# Side-chain replacements in a minibinder against a Campylobacter cupin domain protein

The site on this Campylobacter cupin domain protein posed a problem of mixed chemistry. Its strands and loops placed aromatic rings, a proline and aliphatic side chains among histidines, threonines and charged groups. A binder had to cover the nonpolar patches while leaving the polar groups either solvated or paired.

Target sequence: MILAQIHLNFTPYSLCAAKINEKGVKMKKRIYHVSEVAKGGEKAIKTVFCETDATSCAVWVVRAGQEVAAHAHTTSDDVWVCLQGEGVFYLAKKTDELLDNGKQVKFKSERSCRYEQISVKKGDVVVSAKGECHGMKNTGKEDFIFISVIAPLPADYVALG

Starting minibinder, 71 residues: GLDEFLSPEQREKLIALQEAARKGDESAFPQVMELHNALDAEGQRAMVFFLYKRDPKVLRKIHQRQQEAAQ

Here is the predicted structure of the unmutated complex.
């Protein structure tokens, strides 16, 4: 049995915990602190902290010298909100436009994604449309931290790097 | 749907791999991705929807492992 679950966590604030609306339904967790969910490691780590029917919300921690490998989501947009640090974003056209002058890419192993590297830093918002190559490398000295919102679900993953 | 892109035998293998992944068999992840990567974009989307409808959590885990392996 597959459950379509939105992860429900009551906040520690009394106004949000176990509040019952007029239909007797408990309130879903709405507020997250990035510092409480963000987690770094030996490789860049994506932590999904919330999903709705349509969106997956995650925080990435990319330590100095680490990267988020180039990839695409063929049916979903991926919006990155950069909260800390600096680096280079891998910018490319949709995979089918990059690899074949209008011919669709059938299998990633036939070609790698070609991309430009564009500076990105705290305060930037990067919008990668469905099918567009995206990734980044932390070229700074501090952790690069960003929020990723993927919509709509389900999302796929096509490795391009 | 997915039947346009996978034989009945391949679909049965995919289902078995999804169940193995659900049980924690890490060797299932690259095998799912091998099937996925052999398809064109239309087939890949069909497979993702198929896996998602059956178990969204396992699909997310499969993609997480693929992403980690690329890094």
């Amino acid at each position: 049995m597959i459950l379509a679950q939105i992860h429900l966590n009551f906040t520690p604030y009394s106004l949000c915990a176990a509040k019952i609306n007029e239909k007797g339904v408990k309130m879903k967790k709405r507020i997250y602190h990035v510092s409480e969910v963000a987690k770094g490691g030996e490789k860049a780590i994506k932590t999904v902290f919330c999903e709705t029917d349509a969106t997956s919300c995650a925080v990435w921690v990319v330590r100095a010298g680490q990267e988020v490998a180039a990839h695409a989501h063929t049916t979903s947009d991926d919006v990155w909100v950069c909260l800390q640090g600096e680096g280079v974003f891998y910018l490319a056209k949709k995979t089918d436009e990059l690899l074949d002058n209008g011919k669709q890419v059938k299998f990633k192993s036939e070609r790698s994604c070609r991309y430009e590297q564009i500076s990105v830093k705290k305060g930037d918002v990067v919008v990668s449309a469905k099918g567009e190559c995206h990734g980044m490398k932390n070229t700074g000295k501090e952790d690069f931290i960003f929020i990723s919102v993927i919509a709509p679900l389900p999302a796929d993953y096509v490795a391009l790097g | 749907g997915l039947d346009e892109f996978l034989s009945p035998e391949q679909r049965e293998k995919l289902i078995a791999l999804q169940e193995a992944a659900r049980k924690g068999d890490e060797s299932a992840f690259p095998q799912v991705m091998e099937l996925h990567n052999a398809l064109d974009a239309e087939g890949q989307r069909a497979m993702v929807f198929f896996l998602y409808k059956r178990d969204p959590k396992v699909l997310r885990k499969i993609h997480q492992r693929q992403q980690e392996a690329a890094q």

Every structure and outcome here was computed, and none was confirmed by experiment.

In the starting model, binder helix 3 set Arg45 against target Thr75 and gathered Val48, Phe49 and Tyr52 around target Pro154. On binder helix 4, Arg60 formed a salt bridge with target Glu51, while His63, Gln66 and Gln67 lay against target Tyr157. Each mutant was compared with the template, meaning the best design up to that point.

## Lys57Arg

Lys57Arg, in binder helix 4, was predicted to impair binding. The lysine had no lasting contact with the target, and the mutant could not be placed reliably. The charge was conserved, and the contacts did not explain the loss.

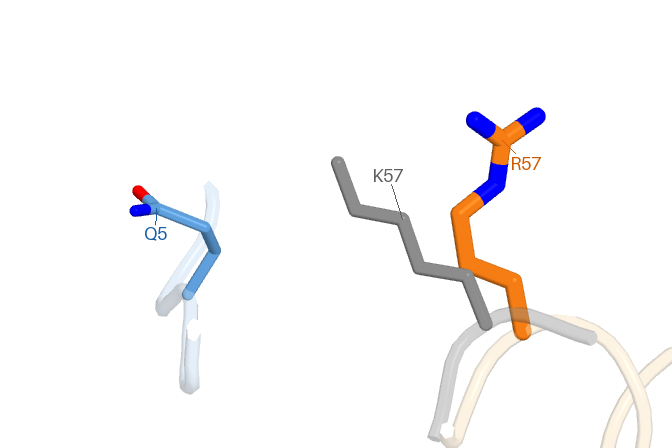
Lys57Arg near target Gln5, overlaid on the template's pose, with the old side chain gray, the new one orange and target residues blue. Throughout, dashed lines are the polar contacts of just the one model drawn; the discussion ignores those that don't recur across predictions.

## Arg54Trp/Asp55Asn

With Arg54Trp/Asp55Asn, the modelled interface deteriorated. Neither original residue, at the end of binder helix 3 and in the following loop, touched the target consistently, and the mutant had no dependable pose. The effects of lost charge and added bulk could not be separated.

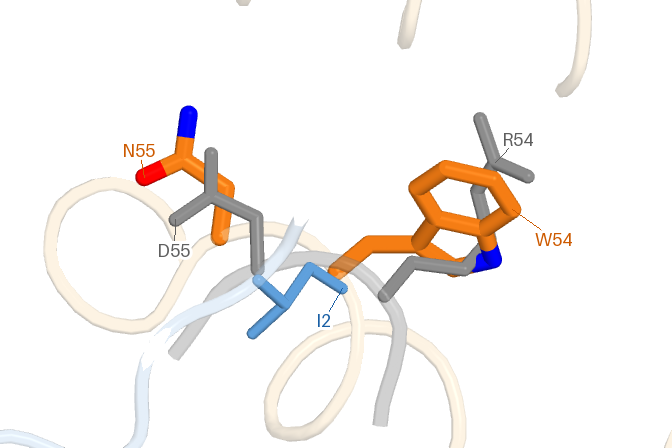
Arg54Trp/Asp55Asn near target Ile2, overlaid on the template's pose.

## Gln67Tyr

Gln67Tyr, in helix 4, improved the modelled interface. The glutamine had rested against target Trp60 and Tyr157. Tyrosine kept both, added packing with target Lys46 and His71, and hydrogen-bonded to target His71 and His73. A ring tipped with a hydroxyl plausibly suited this aromatic yet polar pocket. Binder Gln71 also traded a hydrogen bond to the backbone of target Ala44 for contact with Lys43. This mutant became the template.

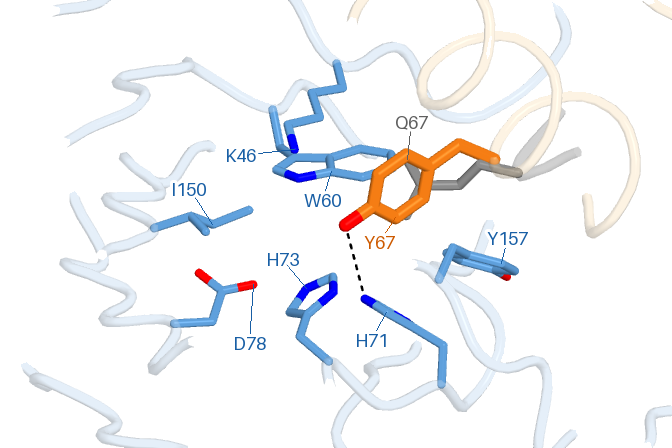
Gln67Tyr among target Lys46, Trp60, His71, His73 and Tyr157.

## Ala38Gly

Ala38Gly left predicted binding essentially unchanged. The alanine in helix 2 had no regular target partner, and the glycine only grazed target Lys103. The methyl group appeared to matter little, and the replacement was not kept.

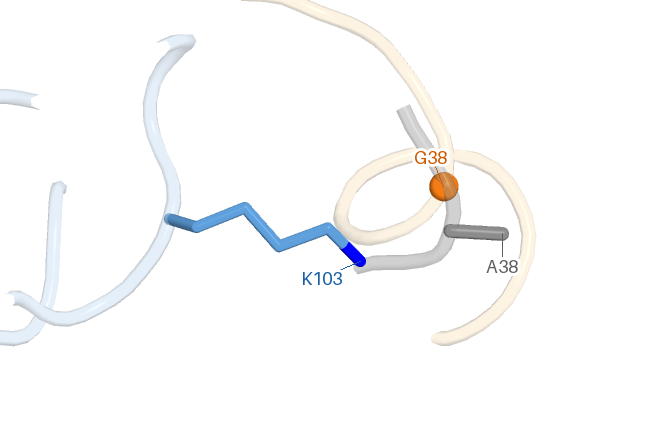
Ala38Gly beside target Lys103.

## Arg45Asn

Arg45Asn, in helix 3, was predicted to improve binding. Arginine had leaned on target Thr74 and Thr75, whereas asparagine hydrogen-bonded to both and to Asp156, against which it also packed. A short amide, able to donate and accept hydrogen bonds, seemed to fit these polar loops better.

Elsewhere, binder Ala41 gained contact with target Phe107 and Val158, and binder Gln71 with target Ala44. Binder Tyr67 lost its histidine hydrogen bonds, and binder Gln64 its bond to the backbone of target Lys46. Asn45 was carried forward.

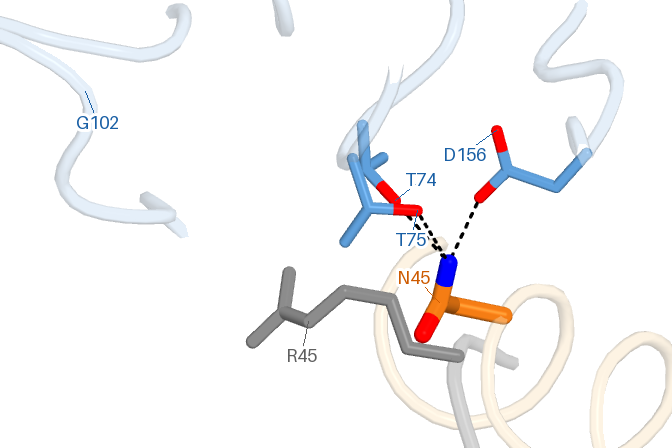
Arg45Asn beside target Thr74, Thr75 and Asp156.

## Glu42Gln/Val48Ala

The modelled interface deteriorated sharply with Glu42Gln/Val48Ala, both in helix 3. Binder Glu42 had brushed target Gln104 and Lys106, and binder Val48 had covered target Pro154 and Asp156. The mutant adopted a different pose, with Gln42 against target Tyr157 and Ala48 lacking a steady partner. This pair alone could not show which replacement was responsible.

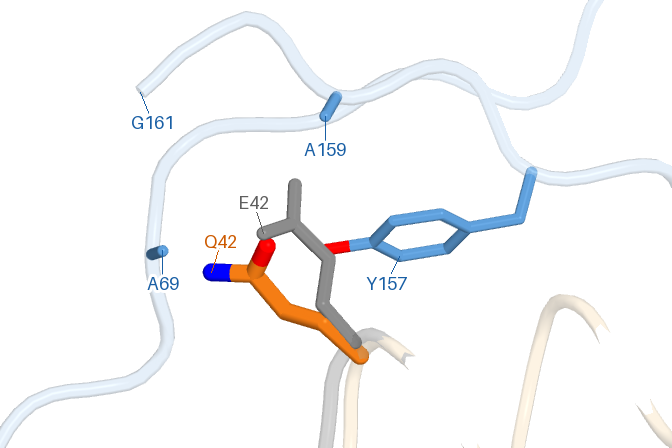
Glu42Gln with target Ala69, Tyr157 and Ala159, the old binder overlaid on the new pose.

## Glu42Gln

Glu42Gln alone was predicted to impair binding severely. Its faint contacts with target Gln104 and Lys106 disappeared and the pose shifted. Binder Ala41 left target Phe107 and Val158, and binder Asn45 no longer packed against target Asp156. Since glutamine is nearly the size of glutamate, the negative charge may have helped orient the binder, perhaps through attraction to target Lys106.

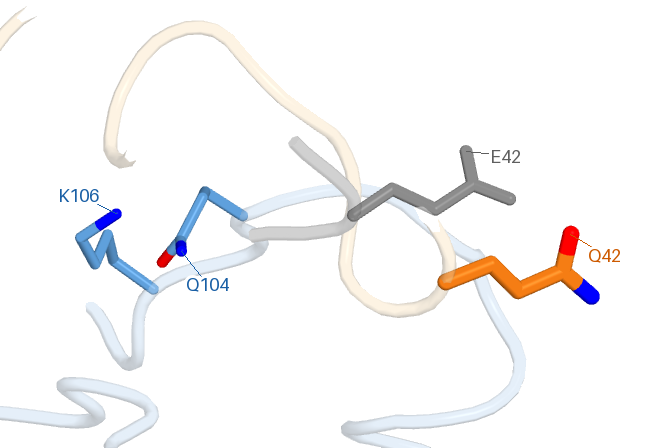
Glu42Gln near target Gln104 and Lys106.

## Phe5Tyr/Val48Ala

With Phe5Tyr/Val48Ala, the modelled interface improved. Binder position 5, in a loop, made no stable target contact with either ring. Ala48 kept target Asp156 but gave up Pro154, and the pose shifted. Binder Tyr67 regained its hydrogen bond to target His71, and binder His63 exchanged a bond to the backbone of target Ala155 for packing against Asp156. Binder Ala41 and Gln71 lost target Phe107 and Ala44, respectively.

The smaller side chain may have let helix 3 settle differently, but neither replacement was tested alone. Both entered the template.

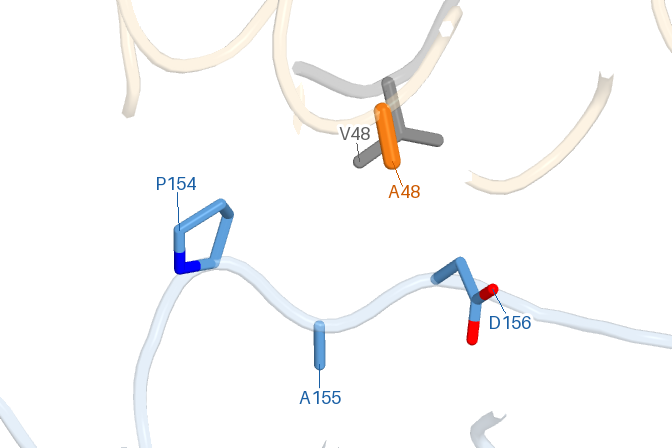
Val48Ala beside target Pro154, Ala155 and Asp156.

## Asn37Glu/Tyr67Val

Asn37Glu/Tyr67Val caused a large deterioration of the modelled interface, leaving no reliable pose. Binder Asn37, in helix 2, had no persistent contact, whereas Tyr67 had engaged target Lys46, Trp60, His71 and Tyr157. Valine lacks both the reach and the hydroxyl, making it the likelier cause, although the new glutamate could have contributed.

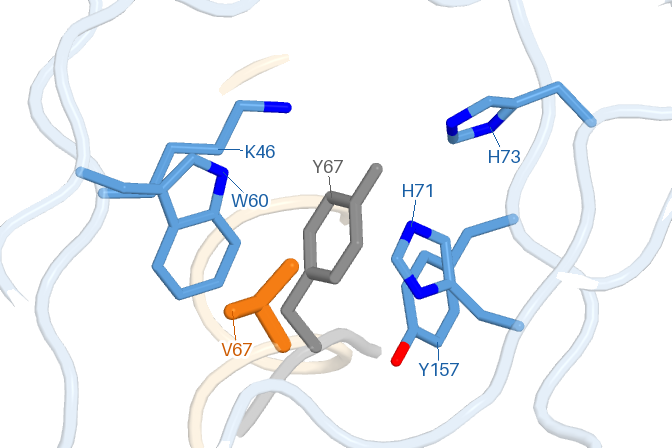
Tyr67Val among target Lys46, Trp60, His71 and Tyr157.

## Gln64Arg/Ala70Leu

Gln64Arg/Ala70Leu, in helix 4, was predicted to impair binding greatly. Binder Gln64 had only skimmed target Lys46, as binder Ala70 had target Ala69 and Tyr157. The mutant's placement was uncertain, so charge repulsion from the lysine and crowding by leucine remained conjectures.

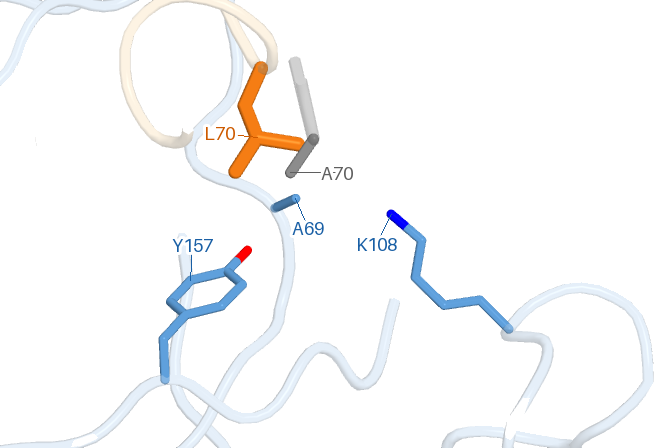
Ala70Leu near target Ala69, Lys108 and Tyr157, overlaid on the template's pose.

## Leu59Val/Gln71Val

The modelled interface deteriorated markedly with Leu59Val/Gln71Val. Binder Leu59 had lightly touched target Ala155, while the terminal Gln71 had met target Lys43 and hydrogen-bonded to the backbone of Ala69. No convincing pose emerged. Valine's side chain cannot form that bond, and its branching may also have destabilized helix 4 at position 59.

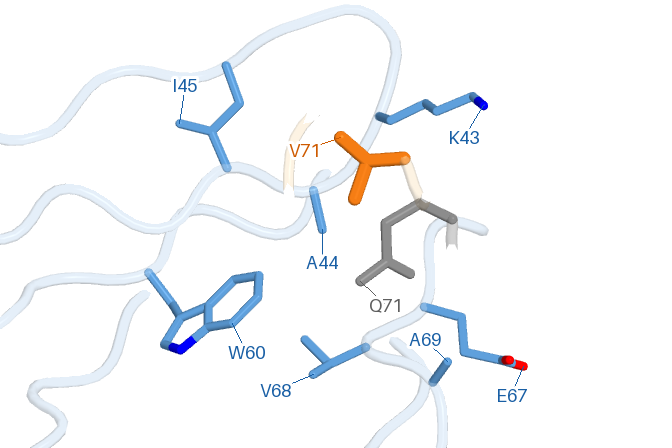
Gln71Val near target Lys43, Ala44 and Ala69, overlaid on the template's pose.

## Arg60Asn/Tyr67His

Arg60Asn/Tyr67His strongly impaired predicted binding. Binder Arg60 had lain across target Val48 and paired with Glu51, while binder Tyr67 had occupied the pocket by target Trp60. The mutant lacked a trustworthy pose. Asparagine cannot supply a salt bridge and histidine offers a smaller ring, so either could have loosened helix 4 from the target.

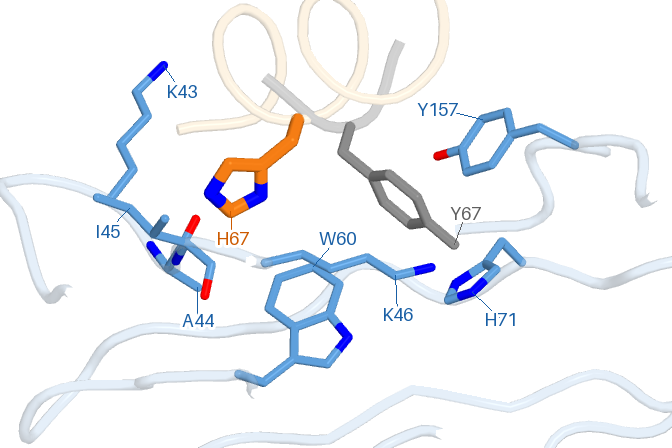
Tyr67His near target Lys46, Trp60, His71 and Tyr157, overlaid on the template's pose.

## Met33Ile/Asp40Gly

Met33Ile/Asp40Gly was predicted to improve binding. Neither residue at position 33, in helix 2, held a target contact. Binder Asp40 had grazed target Gln104, which glycine did not, and binder Gln71 lost its contact with target Lys43. These contacts did not explain the gain, though glycine might have eased the loop into helix 3. Both replacements were carried forward.

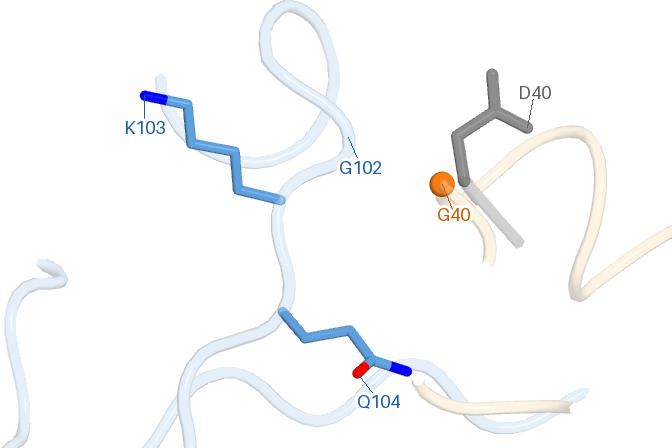
Asp40Gly near target Gly102, Lys103 and Gln104.

## Asn37Gln/Tyr52Met

With Asn37Gln/Tyr52Met, the modelled interface deteriorated severely. Binder Asn37 had no steady partner, but Tyr52, in helix 3, had covered target Leu153 and Pro154. The mutant could not be positioned with confidence. Aromatic rings often stack well on proline, so losing the tyrosine was the more plausible cause, though it was not isolated.

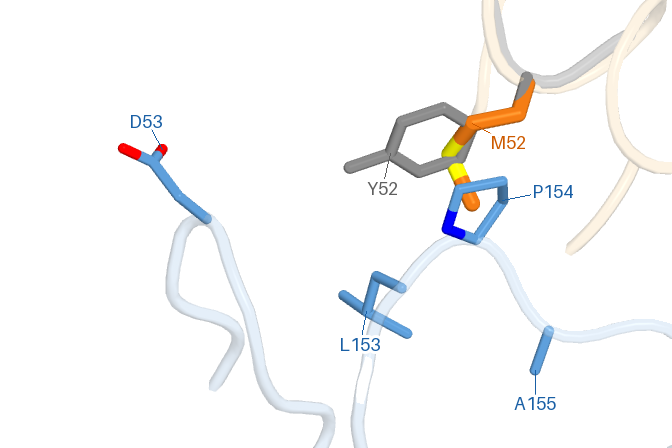
Tyr52Met near target Asp53, Leu153 and Pro154, overlaid on the template's pose.

## Asn45Ser

Asn45Ser was predicted to impair binding heavily. The hydrogen bonds to target Thr74, Thr75 and Asp156 were lost, and the binder took a different pose with Ser45 against target Tyr157. Serine was probably too short to bridge those partners. Together with the earlier arginine, this suggested that the geometry of the amide mattered beyond simple polarity.

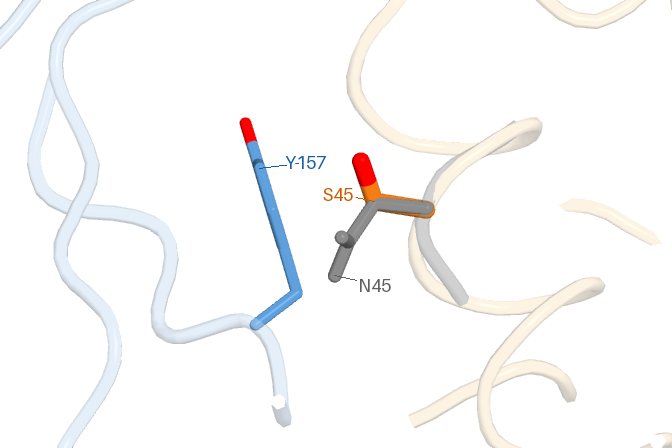
Asn45Ser with target Tyr157, the old binder overlaid on the new pose.

## Tyr52Glu/Gln66Ala

A steep deterioration of the modelled interface followed Tyr52Glu/Gln66Ala. Binder Tyr52 had rested on target Leu153 and Pro154, and binder Gln66 on target Tyr157. No dependable pose remained. A carboxylate would suit the nonpolar patch poorly and alanine would offer less packing surface, so both may have contributed.

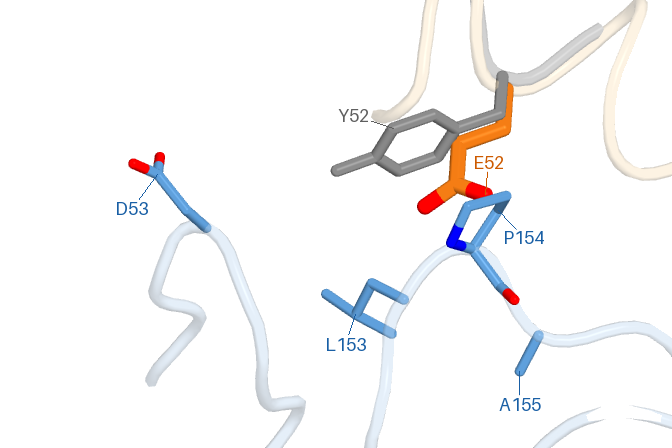
Tyr52Glu near target Asp53, Leu153 and Pro154, overlaid on the template's pose.

## His36Lys

His36Lys, in helix 2, greatly impaired predicted binding. Both side chains hydrogen-bonded to the backbone of target Tyr157, but interactions changed elsewhere. Binder Arg60 lost its salt bridge with target Glu51, binder Asn45 its hydrogen bond to target Thr74, and binder Glu68 its backbone bond to target Lys43. New packing by binder Asn45, His63 and Gln71 apparently did not compensate. The longer, charged side chain may have subtly altered how the binder sat.

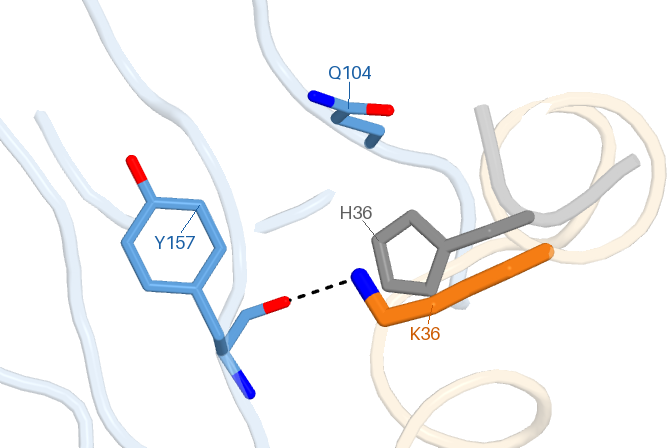
His36Lys beside target Gln104 and Tyr157.

## Gly40His/Tyr67Trp

The modelled interface deteriorated drastically with Gly40His/Tyr67Trp. Binder Gly40 had no lasting target contact, whereas Tyr67 had hydrogen-bonded to target Lys46 and His71 and nestled against Trp60 and Tyr157. The mutant found no reliable placement. Tryptophan is bulkier and lacks the hydroxyl, and histidine might have strained the loop, so the cause remained unresolved.

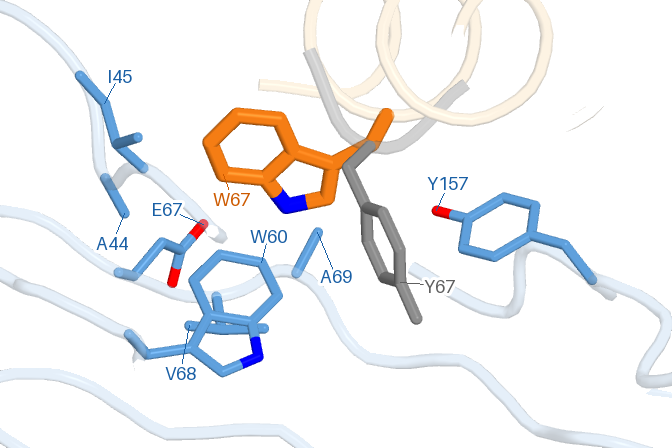
Tyr67Trp near target Ala44, Trp60, Ala69 and Tyr157, overlaid on the template's pose.

## The best design and what the predictions favored

The best design carried Phe5Tyr/Met33Ile/Asp40Gly/Arg45Asn/Val48Ala/Gln67Tyr. Its interface was modelled with confidence, and it was predicted to bind far better than the starting minibinder.

Final sequence: GLDEYLSPEQREKLIALQEAARKGDESAFPQVIELHNALGAEGQNAMAFFLYKRDPKVLRKIHQRQYEAAQ

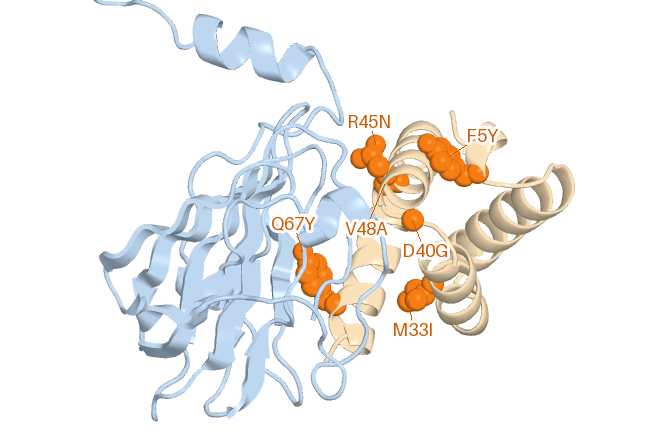
The final complex, with the target pale blue, the binder pale orange and side chains that differ from the start as orange spheres.

The predictions most clearly favored two binder residues, each supported by a single replacement. Tyrosine at position 67 combined packing against target Trp60 and Tyr157 with hydrogen bonds to target Lys46 and His71. Asparagine at position 45 linked target Thr74, Thr75 and Asp156, and outperformed both arginine and serine.

Around them, the favored binder kept aromatic Phe49 and Tyr52 on target Pro154, a positive Arg60 opposite target Glu51, and Gln66 against target Tyr157. Its small Ala48 and its His63 met target Asp156. It also retained His36 and an acidic Glu42, where lysine and glutamine, respectively, were very costly despite looking like modest changes.

The predictions argued against those two replacements and against shortening Asn45. Mutants that removed Tyr52 or Tyr67, or that changed Leu59 with Gln71 or Gln64 with Ala70, also fared far worse, although paired replacements left individual blame uncertain. Overall, the models favored rings on the nonpolar patches, polar groups of matching reach on the loops, and caution with charges at the rim, even where they made little contact.